# Binding along the exposed strand of a DeoR family regulator

A tyrosine stands out on an exposed strand of the target, a DeoR family transcriptional regulator from Enterobacterales. The starting design, a 66-residue minibinder, pairs a strand alongside it and rests a helix on it. Every structure and binding outcome here is computed, not measured.

Target: MIPIERHQRILALVEQRGAVSINELTEILGVSHMTIRRDVSKLEEQGLLVSVSGGVRAVSRLAAEPSHLVKSTLQSEEKQAIGALAASHIAKNSCIYLDAGTTTLALARAILDRNDLQVVTNDFEITQLLIDASQCGVIHTGGTLCRENRSCVGESAARTLRHLAYRYGLYLRQRLGQSRDIHP

Starting binder: MEKQLEKLLEFIEKIEKYFDEQNDDSDYEYVQQVDEDGNSTVDVFKDGDDYFGYLDKNKKIHFKKL

A model of the two together, with the target as the first chain:
Amino acid sequence: MIPIERHQRILALVEQRGAVSINELTEILGVSHMTIRRDVSKLEEQGLLVSVSGGVRAVSRLAAEPSHLVKSTLQSEEKQAIGALAASHIAKNSCIYLDAGTTTLALARAILDRNDLQVVTNDFEITQLLIDASQCGVIHTGGTLCRENRSCVGESAARTLRHLAYRYGLYLRQRLGQSRDIHP
Amino acid sequence: MEKQLEKLLEFIEKIEKYFDEQNDDSDYEYVQQVDEDGNSTVDVFKDGDDYFGYLDKNKKIHFKKL
Repeated sequence: MIPIERHQRILALVEQRGAVSINELTEILGVSHMTIRRDVSKLEEQGLLVSVSGGVRAVSRLAAEPSHLVKSTLQSEEKQAIGALAASHIAKNSCIYLDAGTTTLALARAILDRNDLQVVTNDFEITQLLIDASQCGVIHTGGTLCRENRSCVGESAARTLRHLAYRYGLYLRQRLGQSRDIHP
Repeated sequence: MEKQLEKLLEFIEKIEKYFDEQNDDSDYEYVQQVDEDGNSTVDVFKDGDDYFGYLDKNKKIHFKKL
């Protein structure tokens, strides 16, 4: 079987099944593991499939839109470096706000050994990470849940910020007619 | 730490207003900090690559691309 025919068969099997193991490909196609790995490497370089542990899956058939979890794994090496750089900017005994996102999640991973920070965030994944793996103080802003991003957004986050400010001695003068609404 | 938190909450409102006013569809992520001396900063990520800015001691926001 010539390589182009074998590649077409690999792509067809991945399309049909969504994902296929390397072992399955060797058995179906009657070639060595090394031959399949070379074929997969070429097809992946062309953007036609994605390597996963022990197998391959389709690229253009990712049925789920990028979820927060999928987004959090994309470009993870670059995001780790940016997160570490941003973490180096955090002064001792600081109070910080982490906005929801995959880059700020990478920063959160870089500060887990800190015990001198108070963290405020609207992101549930950052919150879970800090609860599970750090000694940081954590305040979650609350608000309307966005399940896809595992965070809170919108008007409820703004109202929570005003409540936190009032409770901790900040004075919001909404009764003075100042238009200090977060979003209007 | 209590005064830092008060400053941080005010800072959050300011930065959120700033980004709401941008006519830009980019996904921004930001990190706001108030240090123990009361200095405020913001680091901003756009598409995972850029720092955009900081807030100086006079509450003025400065942005630059890395």

Replacements and positions up to 66 belong to the binder; higher numbers, such as that tyrosine, Y97, belong to the target. Each variant is built on and compared with the template, the best design so far.

## The pairing strand and its surroundings

Q32 pairs with the Y97 backbone, while Q33 hydrogen-bonds to H89, A91 and S94. With Q to P at position 32 and Q to M at position 33, which binds more tightly, variant or template?

Prediction: The template, by far. The variant has no reliable pose, so neither replacement can be singled out.

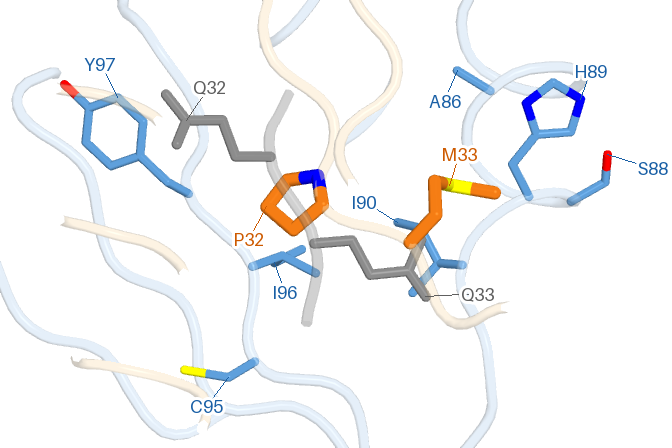
Positions 32 (Q to P) and 33 (Q to M) near target H89 and Y97, with old side chains gray, new ones orange and target residues blue. The close-ups each come from a single predicted structure, whose polar contacts are dashed; a bond that most other predictions lack is treated as absent in the text.

E2 has no steady contact, and Q32 lies against Y97. If I introduce E to M at position 2 and Q to E at position 32, does binding go down?

Prediction: Yes, sharply, with no dependable pose. A charge beside the paired strands may be costly.

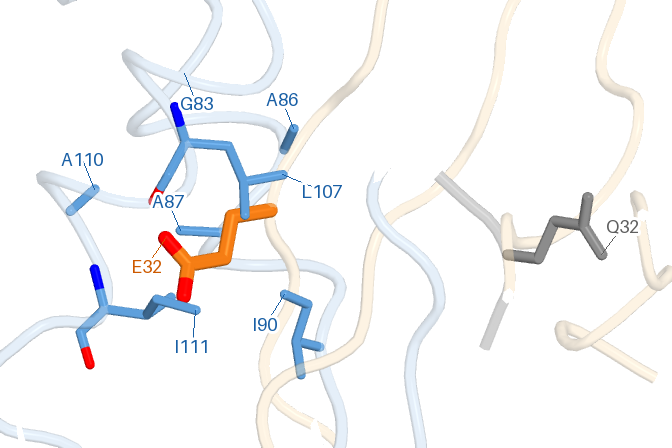
Q to E at position 32, shown with target A86, I90 and L107.

E29 hydrogen-bonds to the backbone of T102, T103 and T104, and E36 to N93. Is binding enhanced by E to D at position 29 and E to F at position 36?

Prediction: No, greatly diminished, and the placement is uncertain. The shorter aspartate may not reach the threonines, though position 36 could also contribute.

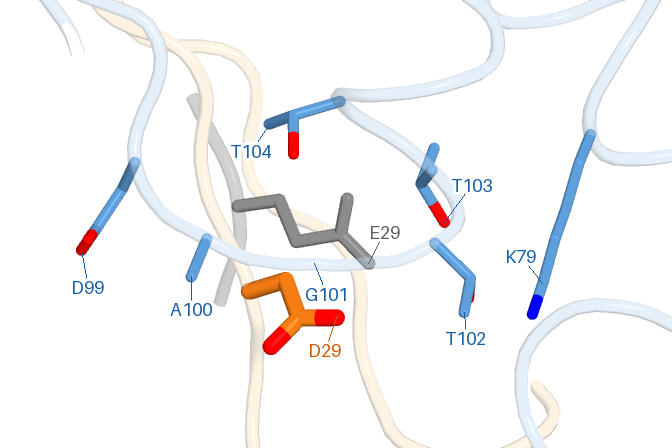
E to D at position 29, near target T102, T103 and T104.

Q33 also rests on I90 and I96, D43 hydrogen-bonds to H89, and D49 has no steady partner. Which binds better, the template or a variant with Q to V at position 33, D to F at position 43 and D to K at position 49?

Prediction: The template. V33 still touches both isoleucines, F43 meets A86 and H89, and K49 grazes I82. This packing apparently cannot repay the lost hydrogen bonds.

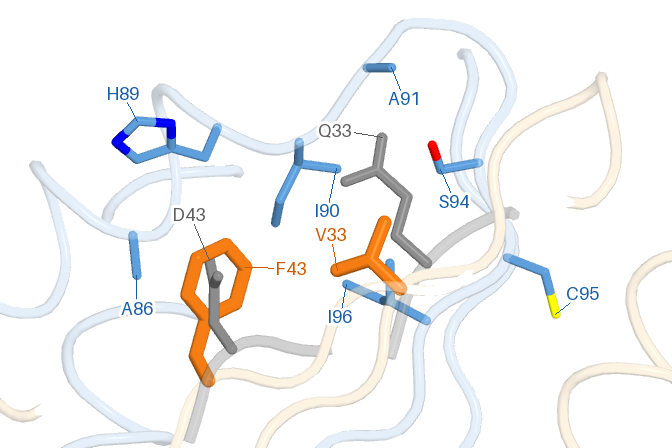
Q to V at position 33 and D to F at position 43, near target H89 and I90.

Unlike Q33, E2 and K17 make no lasting contact. Does binding fall with E to L at position 2, K to D at position 17 and Q to E at position 33?

Prediction: Yes, steeply, and no clear pose emerges. Glutamate may put an unwelcome charge against I90 and I96.

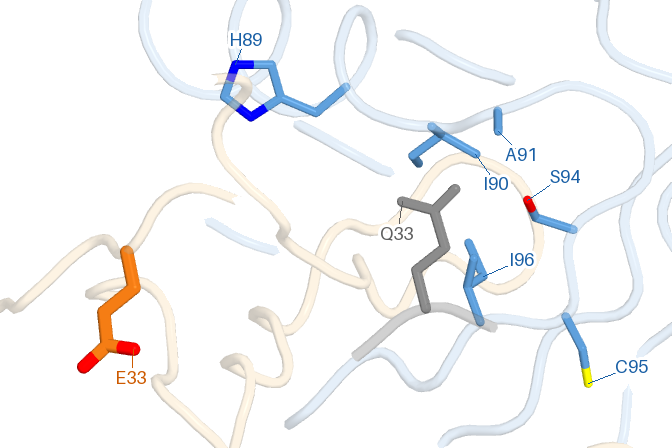
Q to E at position 33, near target I90, S94 and I96.

E29 holds the threonines, and F45 covers I82, A86, T103 and T104. Do E to H at position 29 and F to V at position 45 enhance binding?

Prediction: No, it is much diminished, without a trustworthy pose. Losing either the carboxylate or the broad ring could explain this.

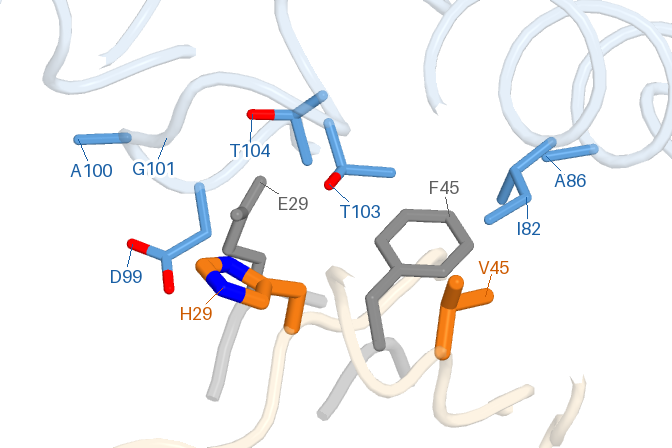
E to H at position 29 and F to V at position 45, near target I82 and T103.

Q32 pairs with Y97, while D50 has no steady contact. Given Q to P at position 32 and D to L at position 50, does variant or template bind more tightly?

Prediction: The variant, which becomes the template. P32 keeps a backbone hydrogen bond to Y97, L50 settles on I82, L85 and A86, and L66 reaches H89. The pose shifts, parting Y30 from D99. Leucine plausibly suits this nonpolar helix face, but its effect is not isolated.

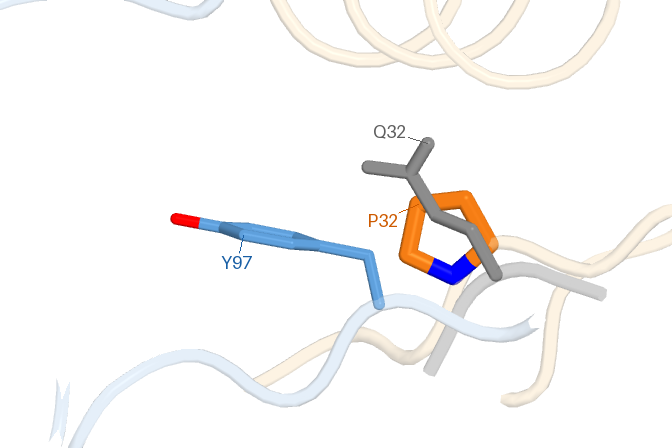
Q to P at position 32, beside target Y97.

## The binder's helix

L9 touches L161, and N23 has no regular partner. If I introduce L to F at position 9 and N to D at position 23, does binding go down?

Prediction: No, it holds about steady, and the template stays. F9 adds contact with A165, suggesting room for a ring but little reward.

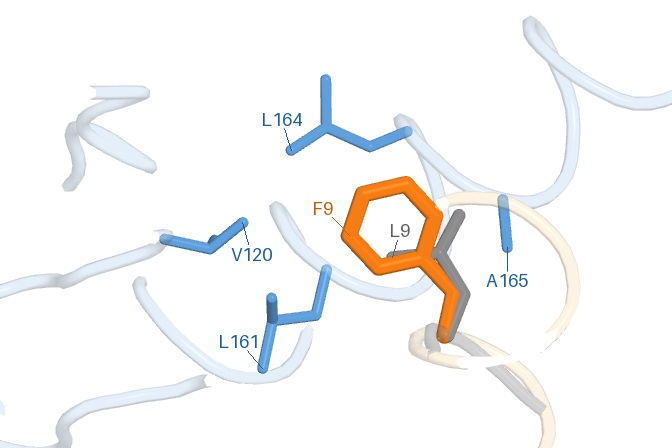
L to F at position 9, near target L161 and A165.

L8 lies on C95, I96 and Y97; D43 now only brushes A86 and H89. Is binding enhanced by L to M at position 8 and D to E at position 43?

Prediction: No, essentially unaltered, so neither is kept. M8 also reaches L161, and E43 rests on A86. Methionine seems a fair nonpolar substitute.

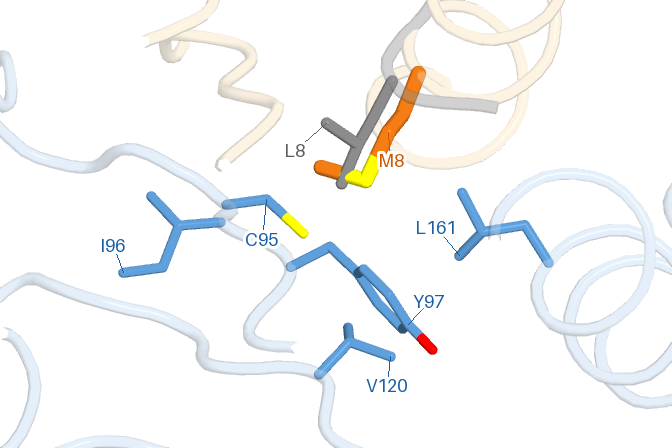
L to M at position 8, near target C95, Y97 and L161.

E6 lacks a steady contact, L9 meets L161, and E29 holds the threonines. Which is tighter, the template or a variant with E to A at position 6, L to R at position 9 and E to L at position 29?

Prediction: The template, by a wide margin; the variant has no convincing pose. Leucine's side chain cannot accept hydrogen bonds, and arginine brings charge to a nonpolar patch, so either may be responsible.

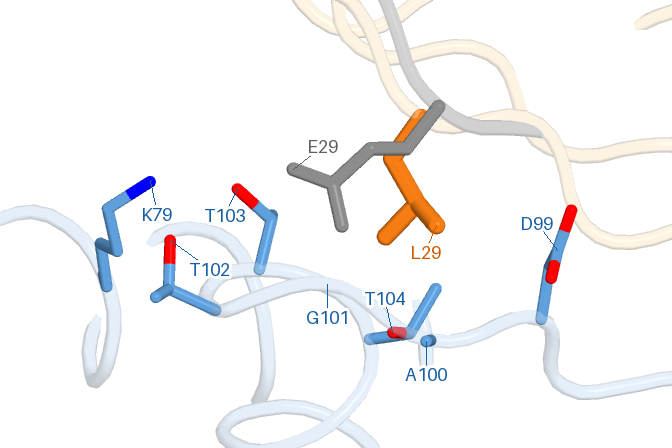
E to L at position 29, near target T102, T103 and T104.

E2 grazes G169, E6 has no steady partner, and E13 touches A158. Does binding drop with E to K at position 2, E to Q at position 6 and E to H at position 13?

Prediction: Yes, heavily, leaving the pose unresolved. Those few contacts do not explain it, though losing three negative charges might matter.

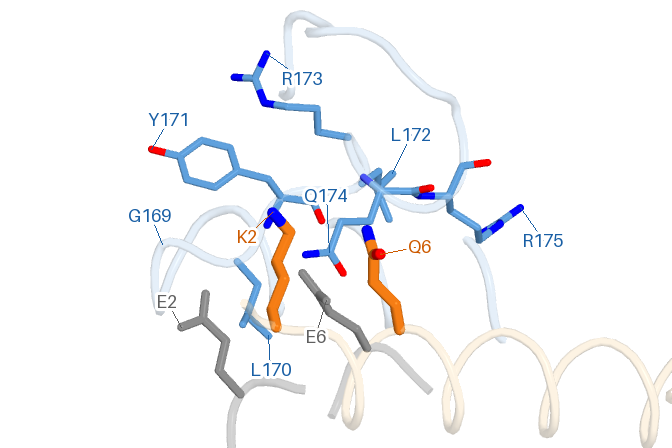
E to K at position 2 and E to Q at position 6, near target G169 to R175.

## The strands and loops

Q4 and E36 both hydrogen-bond to N93, and P32 lies against Y97. Is binding enhanced by Q to N at position 4, P to A at position 32 and E to A at position 36?

Prediction: Yes, and this becomes the template. Both bonds to N93 disappear, but A32 still pairs with Y97 and, in a shifted pose, Y30 regains its backbone bond to D99. Removing proline may allow more regular strand pairing, although three replacements share the result.

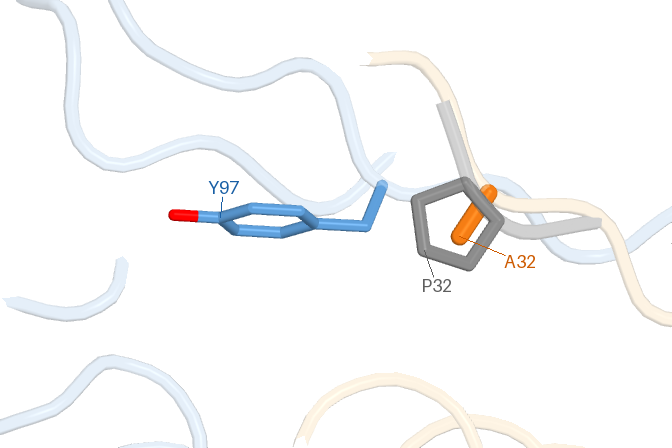
P to A at position 32, beside target Y97.

E2 has no steady contact, A36 brushes K92 and N93, and F45 covers I82, A86, T103 and T104. With E to K at position 2, A to H at position 36 and F to W at position 45, which design binds better?

Prediction: The template. K2 and H36 make only glancing contact, and W45 touches the same residues as before. The contacts leave the loss unexplained; tryptophan may be too bulky.

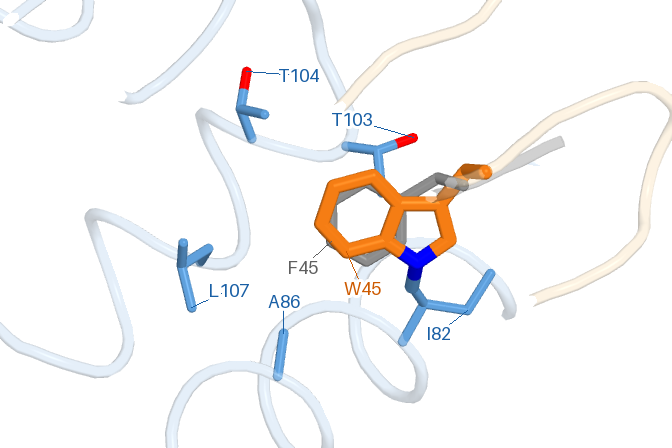
F to W at position 45, near target I82, A86 and T103.

E29 holds the threonines, V34 pairs with C95, and L50 covers I82 and L85. If I introduce E to P at position 29, V to D at position 34 and L to S at position 50, does binding go down?

Prediction: Yes, drastically, with no credible pose. All three disturb contact points, so the cause cannot be assigned.

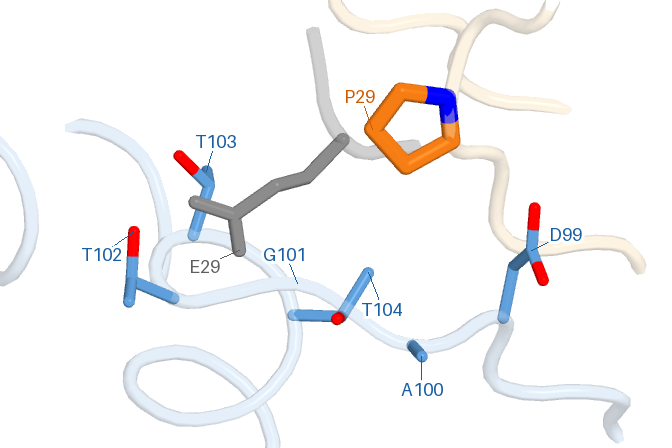
E to P at position 29, near target G101 to T104.

Neither N23 nor D27 steadily touches the target. Do N to D at position 23 and D to E at position 27 enhance binding?

Prediction: No, it is essentially unaltered, and the template stays. Both loop residues remain free of steady contact, probably explaining the indifference.

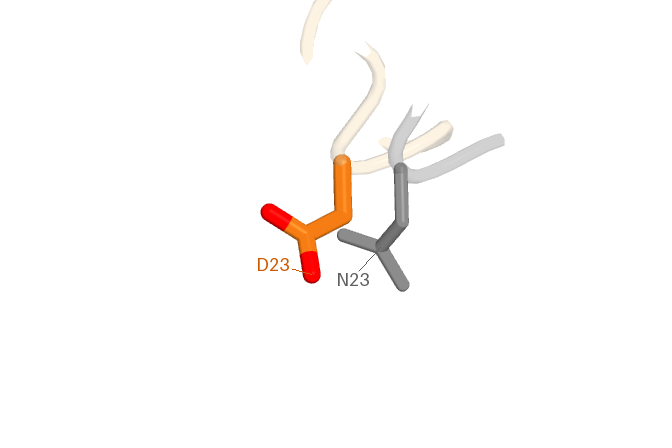
N to D at position 23, with no target residue close enough to draw.

## Helix and strand contacts

L9 rests on L161 and R162, while E16 skims S156, A157 and A158. Which binds more tightly, the template or a variant with L to I at position 9 and E to V at position 16?

Prediction: Neither; they look equivalent, and the template remains. I9 keeps both partners, as might be expected of a similar side chain, while V16 and I12 lose touch with A157 and A158.

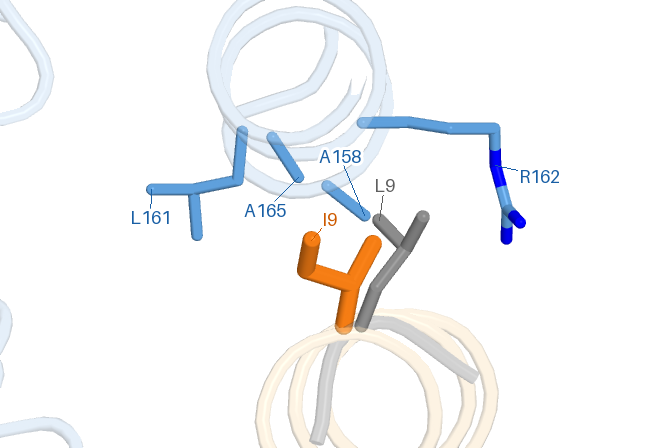
L to I at position 9, near target L161 and R162.

N4 has no steady partner, E16 skims the target, and Q33 bonds to H89, A91 and S94. Does binding fall with N to Q at position 4, E to Q at position 16 and Q to M at position 33?

Prediction: No, it holds about steady, and none is kept. Q4 bonds to N93 again, Q16 loses contact, and M33 lies against I90, A91, S94 and I96. This packing, perhaps helped by Q4, may offset the lost hydrogen bonds.

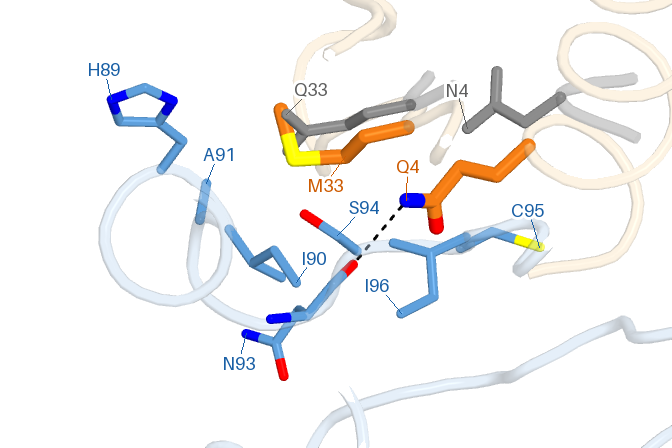
Q to M at position 33 and N to Q at position 4, near target I90, N93 and I96.

## What the target wants

The best design carries N4, A32, A36 and L50, and is predicted to bind far better than the start, with a confidently modelled interface.

Final binder: MEKNLEKLLEFIEKIEKYFDEQNDDSDYEYVAQVDADGNSTVDVFKDGDLYFGYLDKNKKIHFKKL

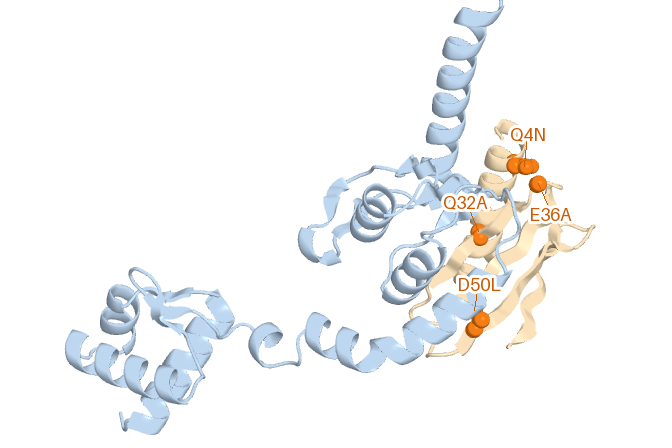
The final complex, target pale blue and binder pale orange, with side chains that differ from the start as orange spheres.

The predictions favor a strand whose positions 30, 32 and 34 pair with target D99, Y97 and C95, with alanine sufficient at 32. They favor glutamate at 29, facing the backbone of T102 to T104; every variant replacing it fares far worse, although each carries other changes. Position 33 suits a long, uncharged side chain, glutamine or possibly methionine.

Nonpolar side chains carry much of the rest: F45 and L50 around target I82, and positions 8, 9 and 12 across Y97 and L161. Beside them, E13 forms a salt bridge with target R162. On the evidence of combined replacements, the predictions disfavor charge at 9 and 32 to 34, and either shrinking or enlarging the ring at 45.